Student: An arginine projects from a helix of the target, holo-[acyl-carrier-protein] synthase from Actinomycetes, beside a patch of nonpolar side chains. How does this 87-residue minibinder meet that surface?

Target sequence: MIIGHGVDIVDIASFAAQLAAPGSRFGDVFTARERAESVRRANPDASFAARWAAKEAAVKAWCQACAPAAPPLAPDQLDWSHLGVITDRWGRPQLSITGDLAAALNSLTDRWGPVRWHLSLSHDGPLALASVVMSADTPPGFRVDNT

Starting binder: MSRREARRAARRAARELLRAIRRARSPREAQRALRRMDPRAVLDLFGYLDDNDQTEGFWALYRLRYGPNPSPELVRQVIRALERVLR

Modelled complex:
């Protein structure tokens, strides 16, 4: 079942300006793997923007899945590098969740069982877009059993 | 690629870029010099900076290559990063 959905749109040029701003630490949201993958792309600015959109979309999906409860981490307490956006061997984008954020997801897994993330990225012209769906398997008590 | 080969490739790229930047008469000339380099050599330099805990150098190089309106301060940051690669 779907337990959360998040979408985010990022202006590529505006995001690139944030990365370039004097004294900016905004690039710290990316892991070394994310950086290595993005600089290999034909348009690295779009790649970074799409990954940022994916992180934002993932947090929105997570907040929805927590409803009616508040998420256990406030946005200013997140280590965004723990919400990594990487590609598999076929180039498909995937979320890699680590550190304190992985620990914070335990409340959802206690409620729903194993949680799955579904990520799609796109960019066109000035915009990058990400869509994130969170799903859970049927709860353990939901099975047809005549024993 | 071995660690030794990666270091040699990065140092070659760093020497090439540092020589070109020292000839540049403006930040924009330094930027154009970087943009004319072989993309593979630049990728070797990016990878080495990340693998050797020079994340600030990585972003300085990125901003010089891809960003608009480079500043003299940005060029100095890149020079320092290249000098650390060559130590």

Tutor: The binder's third helix brings Leu43, Phe46 and Asp50 toward that arginine, the target's Arg35, and nearby Val39 and Arg40. Its fourth helix adds Phe58, Trp59, Tyr62, Arg63 and Tyr66, reaching as far as the target's Leu19 and Pro44. All structures and outcomes here are computed, and none is confirmed by experiment. Each variant is compared with the working design, the best so far.

Student: What is the expected effect of Trp59→Gln in the binder?

Tutor: It is expected to diminish binding greatly. Trp59 lies against the target's Leu19, Gly27, Phe30, Arg35 and Phe48, whereas the glutamine variant has no reliable placement. A smaller, polar side chain probably cannot cover this largely nonpolar patch. The starting binder remains the working design.

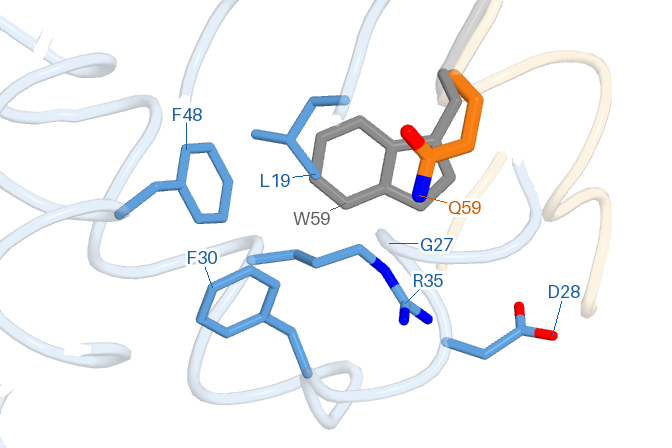
Trp59→Gln laid onto the earlier pose near the target's Leu19, Phe30, Arg35 and Phe48, with the old side chain gray, the new one orange and target residues blue. In every panel, a dashed line is a polar contact in that particular model; the text goes by what most predictions agree on, which may be fewer bonds.

Student: Is Phe58→Trp predicted to be beneficial?

Tutor: Yes, highly beneficial. On the binder's fourth helix, phenylalanine touches the target's Arg35 and Val39. Tryptophan keeps both and also reaches Phe48, so its larger ring system seems to fill space left open before. Trp58 joins the working design.

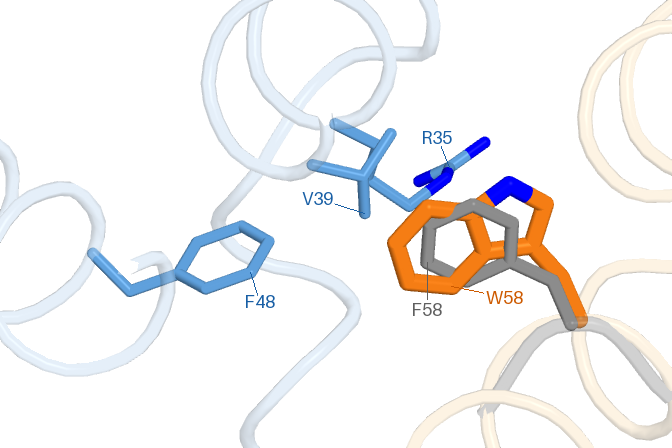
Phe58→Trp with the target's Arg35, Val39 and Phe48.

Student: Is predicted binding lower or higher after Asp50→Phe?

Tutor: Much lower. The binder's Asp50 rests against the target's Ala32 and forms a salt bridge with Arg35. With phenylalanine, the predicted arrangement becomes uncertain. A bulky ring that cannot accept ordinary hydrogen bonds is probably a poor partner for the arginine's charged tip. Asp50 stays.

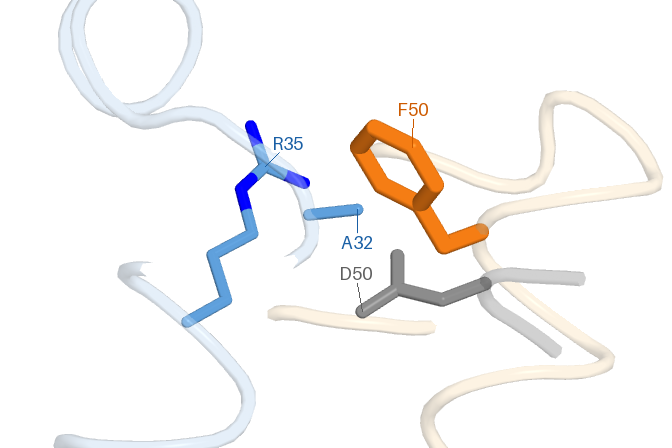
Asp50→Phe beside the target's Ala32 and Arg35.

Student: Is the binder predicted to bind better with Thr55→Val?

Tutor: Yes, better. Threonine, on the fourth helix, only grazes the target's Arg35, while valine settles against it. The two are similar in shape, but valine has a methyl in place of the hydroxyl, which may suit the hydrocarbon stretch of arginine. Val55 is carried forward.

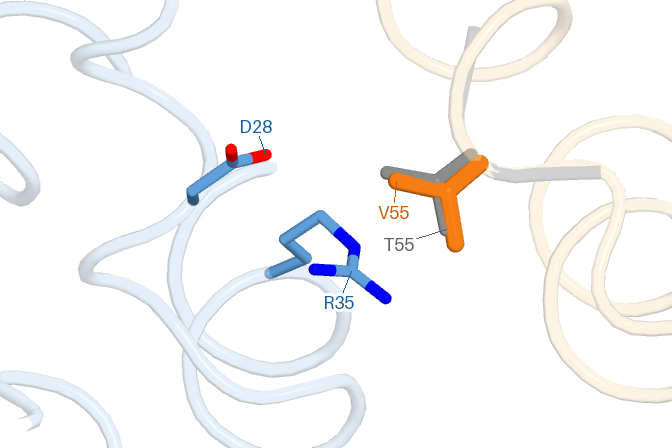
Thr55→Val near the target's Asp28 and Arg35.

Student: Is Phe46→Lys + Asp50→Thr + Tyr62→Glu expected to let the binder engage more strongly?

Tutor: No, far less strongly, and no dependable complex emerges. Before the change, the binder's Phe46 brushes the target's Val39, and Asp50 pairs with Arg35. Tyr62 lies against Val39, Pro44 and Phe48 and hydrogen-bonds to Asp45, including its backbone. Glutamate might be repelled by Asp45, but the blame cannot be divided among these substitutions. None is kept.

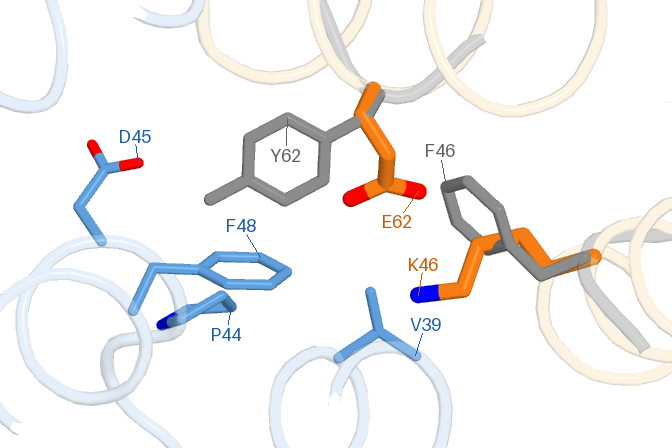
Tyr62→Glu and Phe46→Lys laid onto the earlier pose, with the target's Val39, Pro44, Asp45 and Phe48.

Student: What should I expect from Asp50→Asn + Pro68→Lys + Ser71→Thr?

Tutor: Enhanced binding, by prediction. Asn50 still touches the target's Ala32, trades the salt bridge with Arg35 for a hydrogen bond, and adds one to Ala32's backbone. Unlike a carboxylate, its amide can donate as well as accept. Binder positions 68 and 71 sit in a loop, without lasting target contact before or after. Asn50 is thus the likeliest contributor, though it is not tested alone. All three enter the working design.

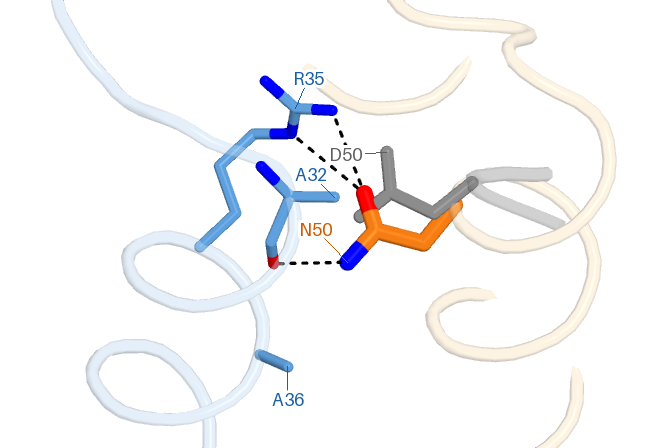
Asp50→Asn with the target's Ala32, Arg35 and Ala36.

Student: Can Tyr62→Leu be regarded as beneficial in the predictions?

Tutor: No, it is very detrimental. Leucine still touches the target's Pro44 and Phe48, but loses Val39 and the hydrogen bonds to Asp45. Nonpolar character alone appears insufficient without tyrosine's reach and hydroxyl. The binder keeps Tyr62.

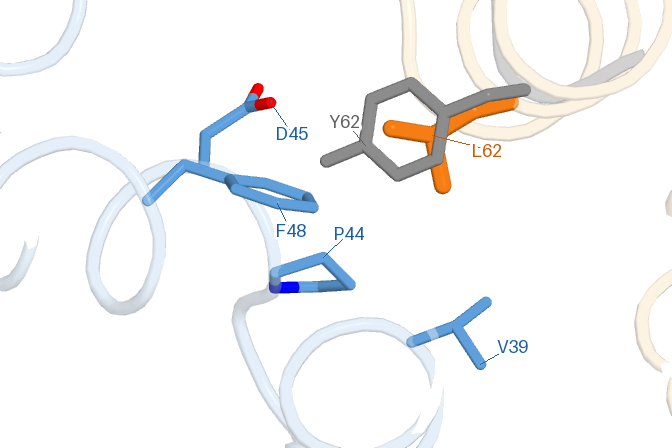
Tyr62→Leu among the target's Val39, Pro44, Asp45 and Phe48.

Student: Does Asn50→Met + Val55→Ile + Glu56→Val lower or raise predicted binding?

Tutor: It lowers it sharply, leaving the binder's placement in doubt. Methionine lacks the amide that bonds to the target's Ala32 and Arg35, and isoleucine adds bulk where Val55 meets Arg35. The binder's Glu56 has no persistent target contact to lose. Losing the amide is a plausible cause, but is not isolated. All are discarded.

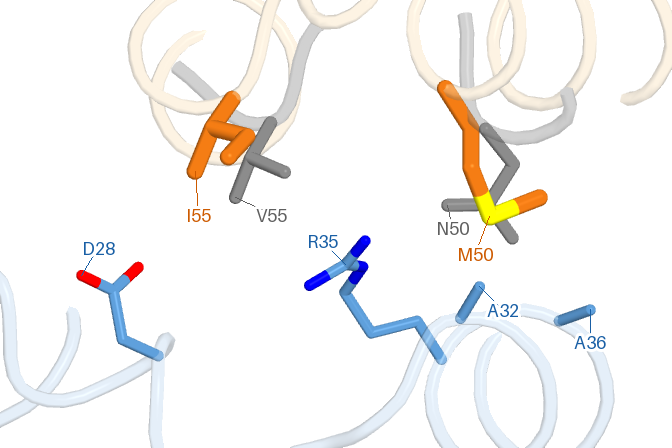
Asn50→Met and Val55→Ile near the target's Asp28, Ala32, Arg35 and Ala36.

Student: Does the modelled binder bind better with Leu43→Phe?

Tutor: No, about the same. From the third helix, either side chain lies against the target's Val39 and Arg40. There seems to be room for the ring, but it finds no new partner. The working design retains Leu43.

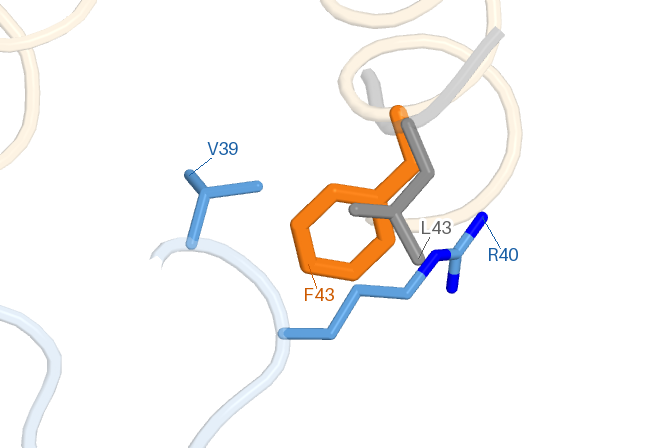
Leu43→Phe against the target's Val39 and Arg40.

Student: Will Glu16→Arg + Trp59→Arg + Arg84→Glu strengthen predicted engagement?

Tutor: No, it becomes far weaker, with no trustworthy arrangement of the chains. Glu16 and Arg84, on the binder's first and fifth helices, have no regular contact with the target. Suspicion falls on replacing Trp59 with a charge near the target's Leu19, Phe30 and Phe48, although the charge reversals could also affect the binder's fold. None is adopted.

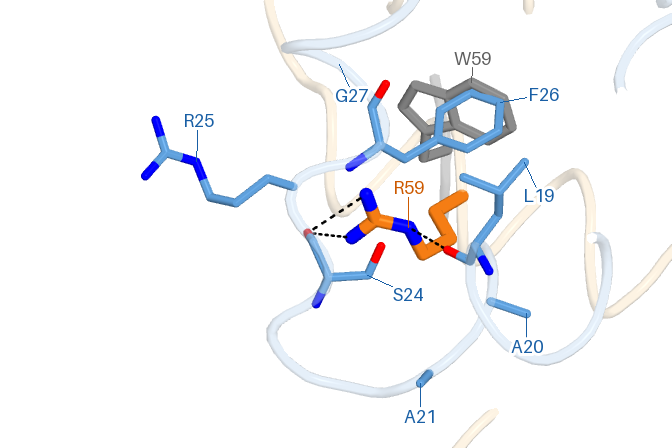
Trp59→Arg near the target's Leu19, Ser24, Phe26 and Gly27.

Student: How is Tyr62→Phe expected to affect binding?

Tutor: It is expected to diminish it. The ring keeps its contacts with the target's Val39, Pro44 and Phe48, but without the hydroxyl the hydrogen bonds to Asp45 disappear. The loss is milder than with leucine, suggesting that both ring and hydroxyl contribute. Tyr62 remains.

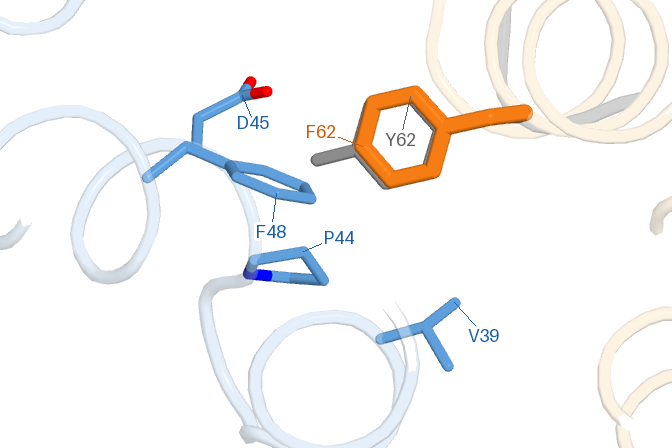
Tyr62→Phe with the target's Val39, Pro44, Asp45 and Phe48.

Student: Is Trp59→Arg on its own predicted to help?

Tutor: No, it is severely detrimental, and the binder has no settled position. This substitution therefore suffices for a large loss without the charge reversals. As with glutamine, the likely problem is losing a broad aromatic face against the target's Leu19, Gly27, Phe30 and Phe48, and nearby Arg35 may repel the new charge. Trp59 stays.

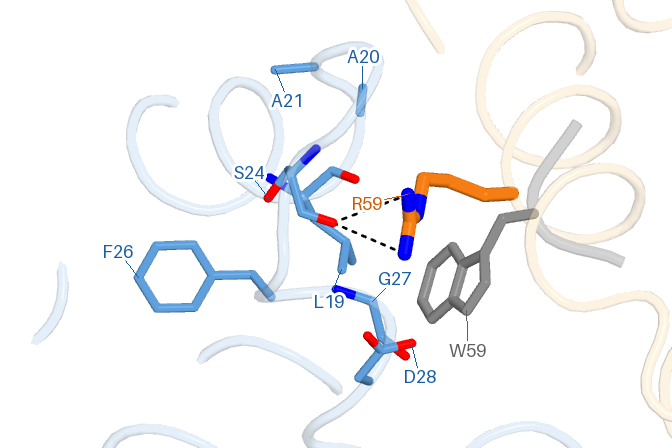
Trp59→Arg alone, with the target's Leu19, Ala20, Gly27 and Asp28.

Student: After Val55→Tyr, is computed binding lower or higher?

Tutor: Far lower. Tyrosine still touches the target's Arg35, but elsewhere the binder's Leu43 loses contact with Arg40. The large ring may shift how the helices sit, though these contacts do not fully explain so large a drop. Val55 is retained.

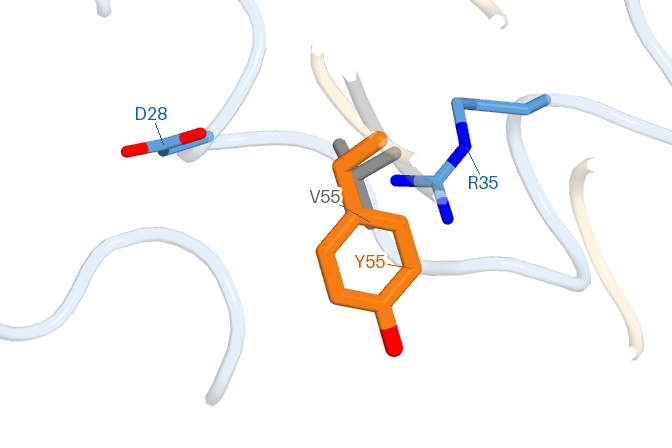
Val55→Tyr beside the target's Asp28 and Arg35.

Student: Is binding predicted to be better with Asn50→Phe + Val55→Gly + Trp58→Tyr?

Tutor: No, much worse, and the modelled complex is unreliable. All three binder positions touch the target's Arg35 in the working design. Phenylalanine removes the hydrogen-bonding amide, glycine removes a side chain and tends to loosen helices, and tyrosine offers less surface toward Val39 and Phe48. Their separate effects are unknown, and none is kept.

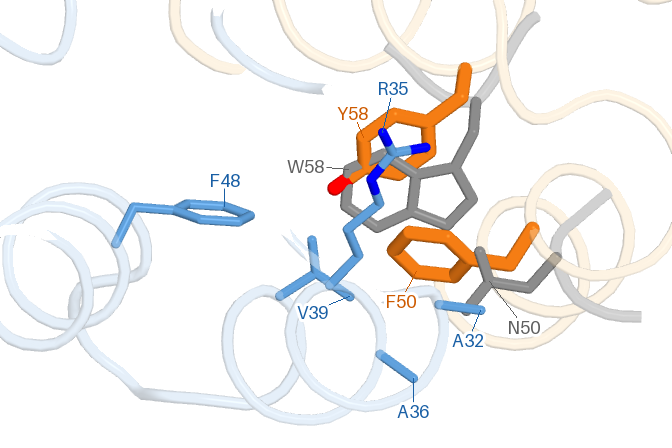
Asn50→Phe and Trp58→Tyr with the target's Ala32, Arg35, Val39 and Phe48.

Student: Will Trp58→Glu let the binder engage more strongly in the prediction?

Tutor: No, much less strongly. Glutamate touches the target's Arg35 and forms a salt bridge with it, but gives up Val39 and Phe48. Meanwhile, the binder's Asn50 loses its hydrogen bond to Arg35, and Val55 loses contact with it too. The charge pair apparently cannot repay the lost packing and disturbed neighbors. Trp58 stays.

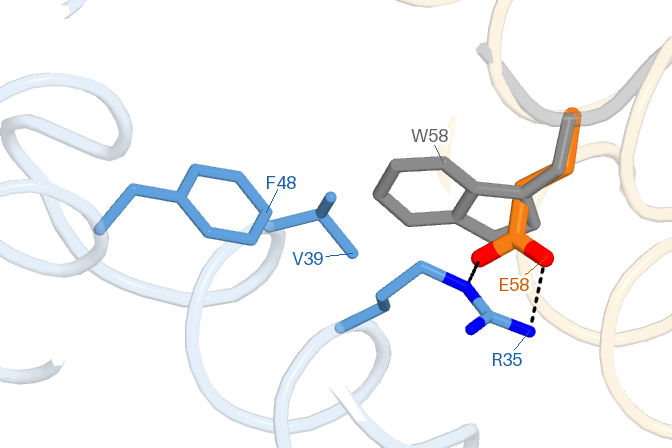
Trp58→Glu with the target's Arg35, Val39 and Phe48.

Student: What effect is expected from Asn50→Gln + Val55→Trp + Arg63→Phe?

Tutor: Greatly diminished binding, with no credible placement. Glutamine lengthens the amide's reach at the target's Ala32 and Arg35, and tryptophan may crowd Arg35. The binder's Arg63 touches the target's Ala20 and hydrogen-bonds to Leu19's backbone, a bond that phenylalanine's side chain cannot make. Any of these could contribute, and the working design is unchanged.

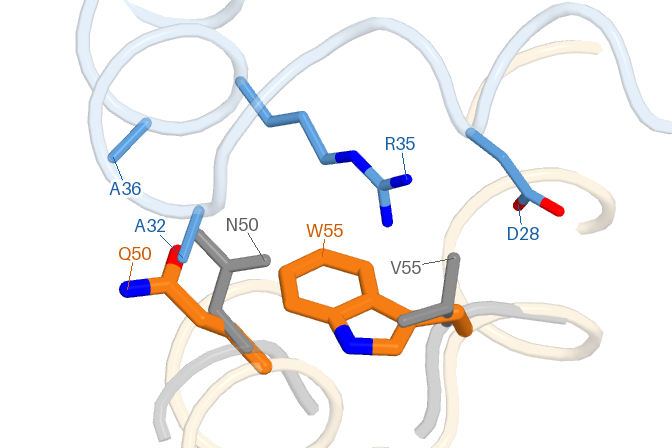
Asn50→Gln and Val55→Trp near the target's Asp28, Ala32, Arg35 and Ala36.

Student: Do the predictions make Asn50→Glu + Val55→Asp + Trp58→Gln beneficial?

Tutor: No, strongly detrimental, and how the chains meet is uncertain. Acids might seem natural partners for the target's Arg35, but this combination removes Asn50's hydrogen-bond donor, Val55's nonpolar contact and the ring that reaches Val39 and Phe48. Charge attraction evidently does not compensate, whichever loss matters most. The variant is set aside.

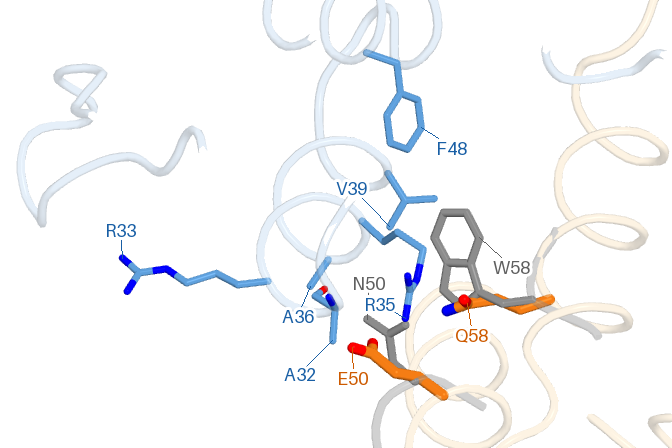
Trp58→Gln and Asn50→Glu laid onto the earlier pose, with the target's Ala32, Arg35, Val39 and Phe48.

Student: Is predicted binding lower or higher with Leu43→Thr + Phe46→Trp + Tyr62→Asn?

Tutor: Much lower, without a convincing bound arrangement. The binder's Leu43, Phe46 and Tyr62 all touch the target's Val39 beforehand. Threonine shrinks the first, tryptophan enlarges the second, and asparagine is probably too short to cover Pro44 and Phe48 while bonding to Asp45. That fits the other results at 62, without clearing the accompanying substitutions. None is carried forward.

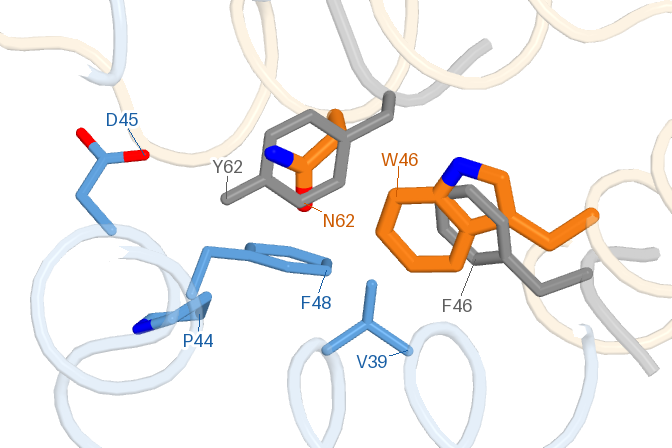
Tyr62→Asn and Phe46→Trp with the target's Val39, Pro44, Asp45 and Phe48.

Student: Which design comes out best overall?

Tutor: The one carrying Asp50→Asn + Thr55→Val + Phe58→Trp + Pro68→Lys + Ser71→Thr. It is predicted to bind far better than the starting binder, and its interface is modelled with confidence.

Final binder: MSRREARRAARRAARELLRAIRRARSPREAQRALRRMDPRAVLDLFGYLNDNDQVEGWWALYRLRYGKNPTPELVRQVIRALERVLR

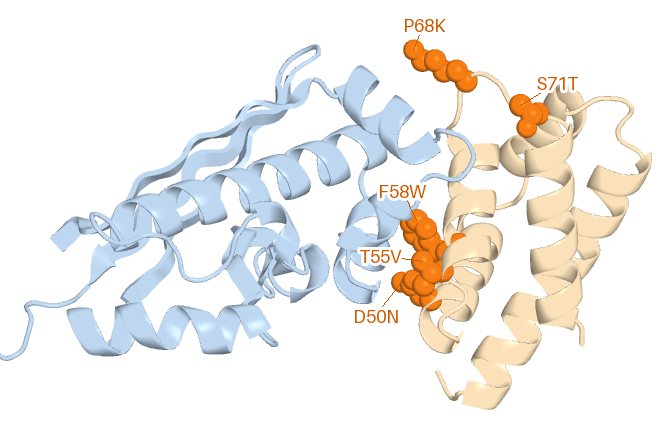
The whole final complex, with the target pale blue, the binder pale orange and side chains that differ from the start as orange spheres.

Student: What does this target want from a binder?

Tutor: The predictions favor large aromatics on the binder's fourth helix: Trp58 against the target's Arg35, Val39 and Phe48, Trp59 across the Leu19, Phe30 and Phe48 patch, and Tyr62 with its ring against Pro44 and its hydroxyl available to Asp45.

Around the target's Arg35, they favor a compact nonpolar valine at binder position 55 and a short hydrogen-bonding side chain at 50, probably asparagine. Position 43 accepts leucine or phenylalanine. The binder's Phe46, Arg63 and Tyr66 touch the target's Val39, Ala20 and Pro44 respectively, but their individual worth is untested.

The predictions disfavor bulky rings at 50 or 55, small or charged polar replacements for either tryptophan, and stripping the ring or hydroxyl from 62. They also argue against giving up aromatic packing to gain a salt bridge with Arg35.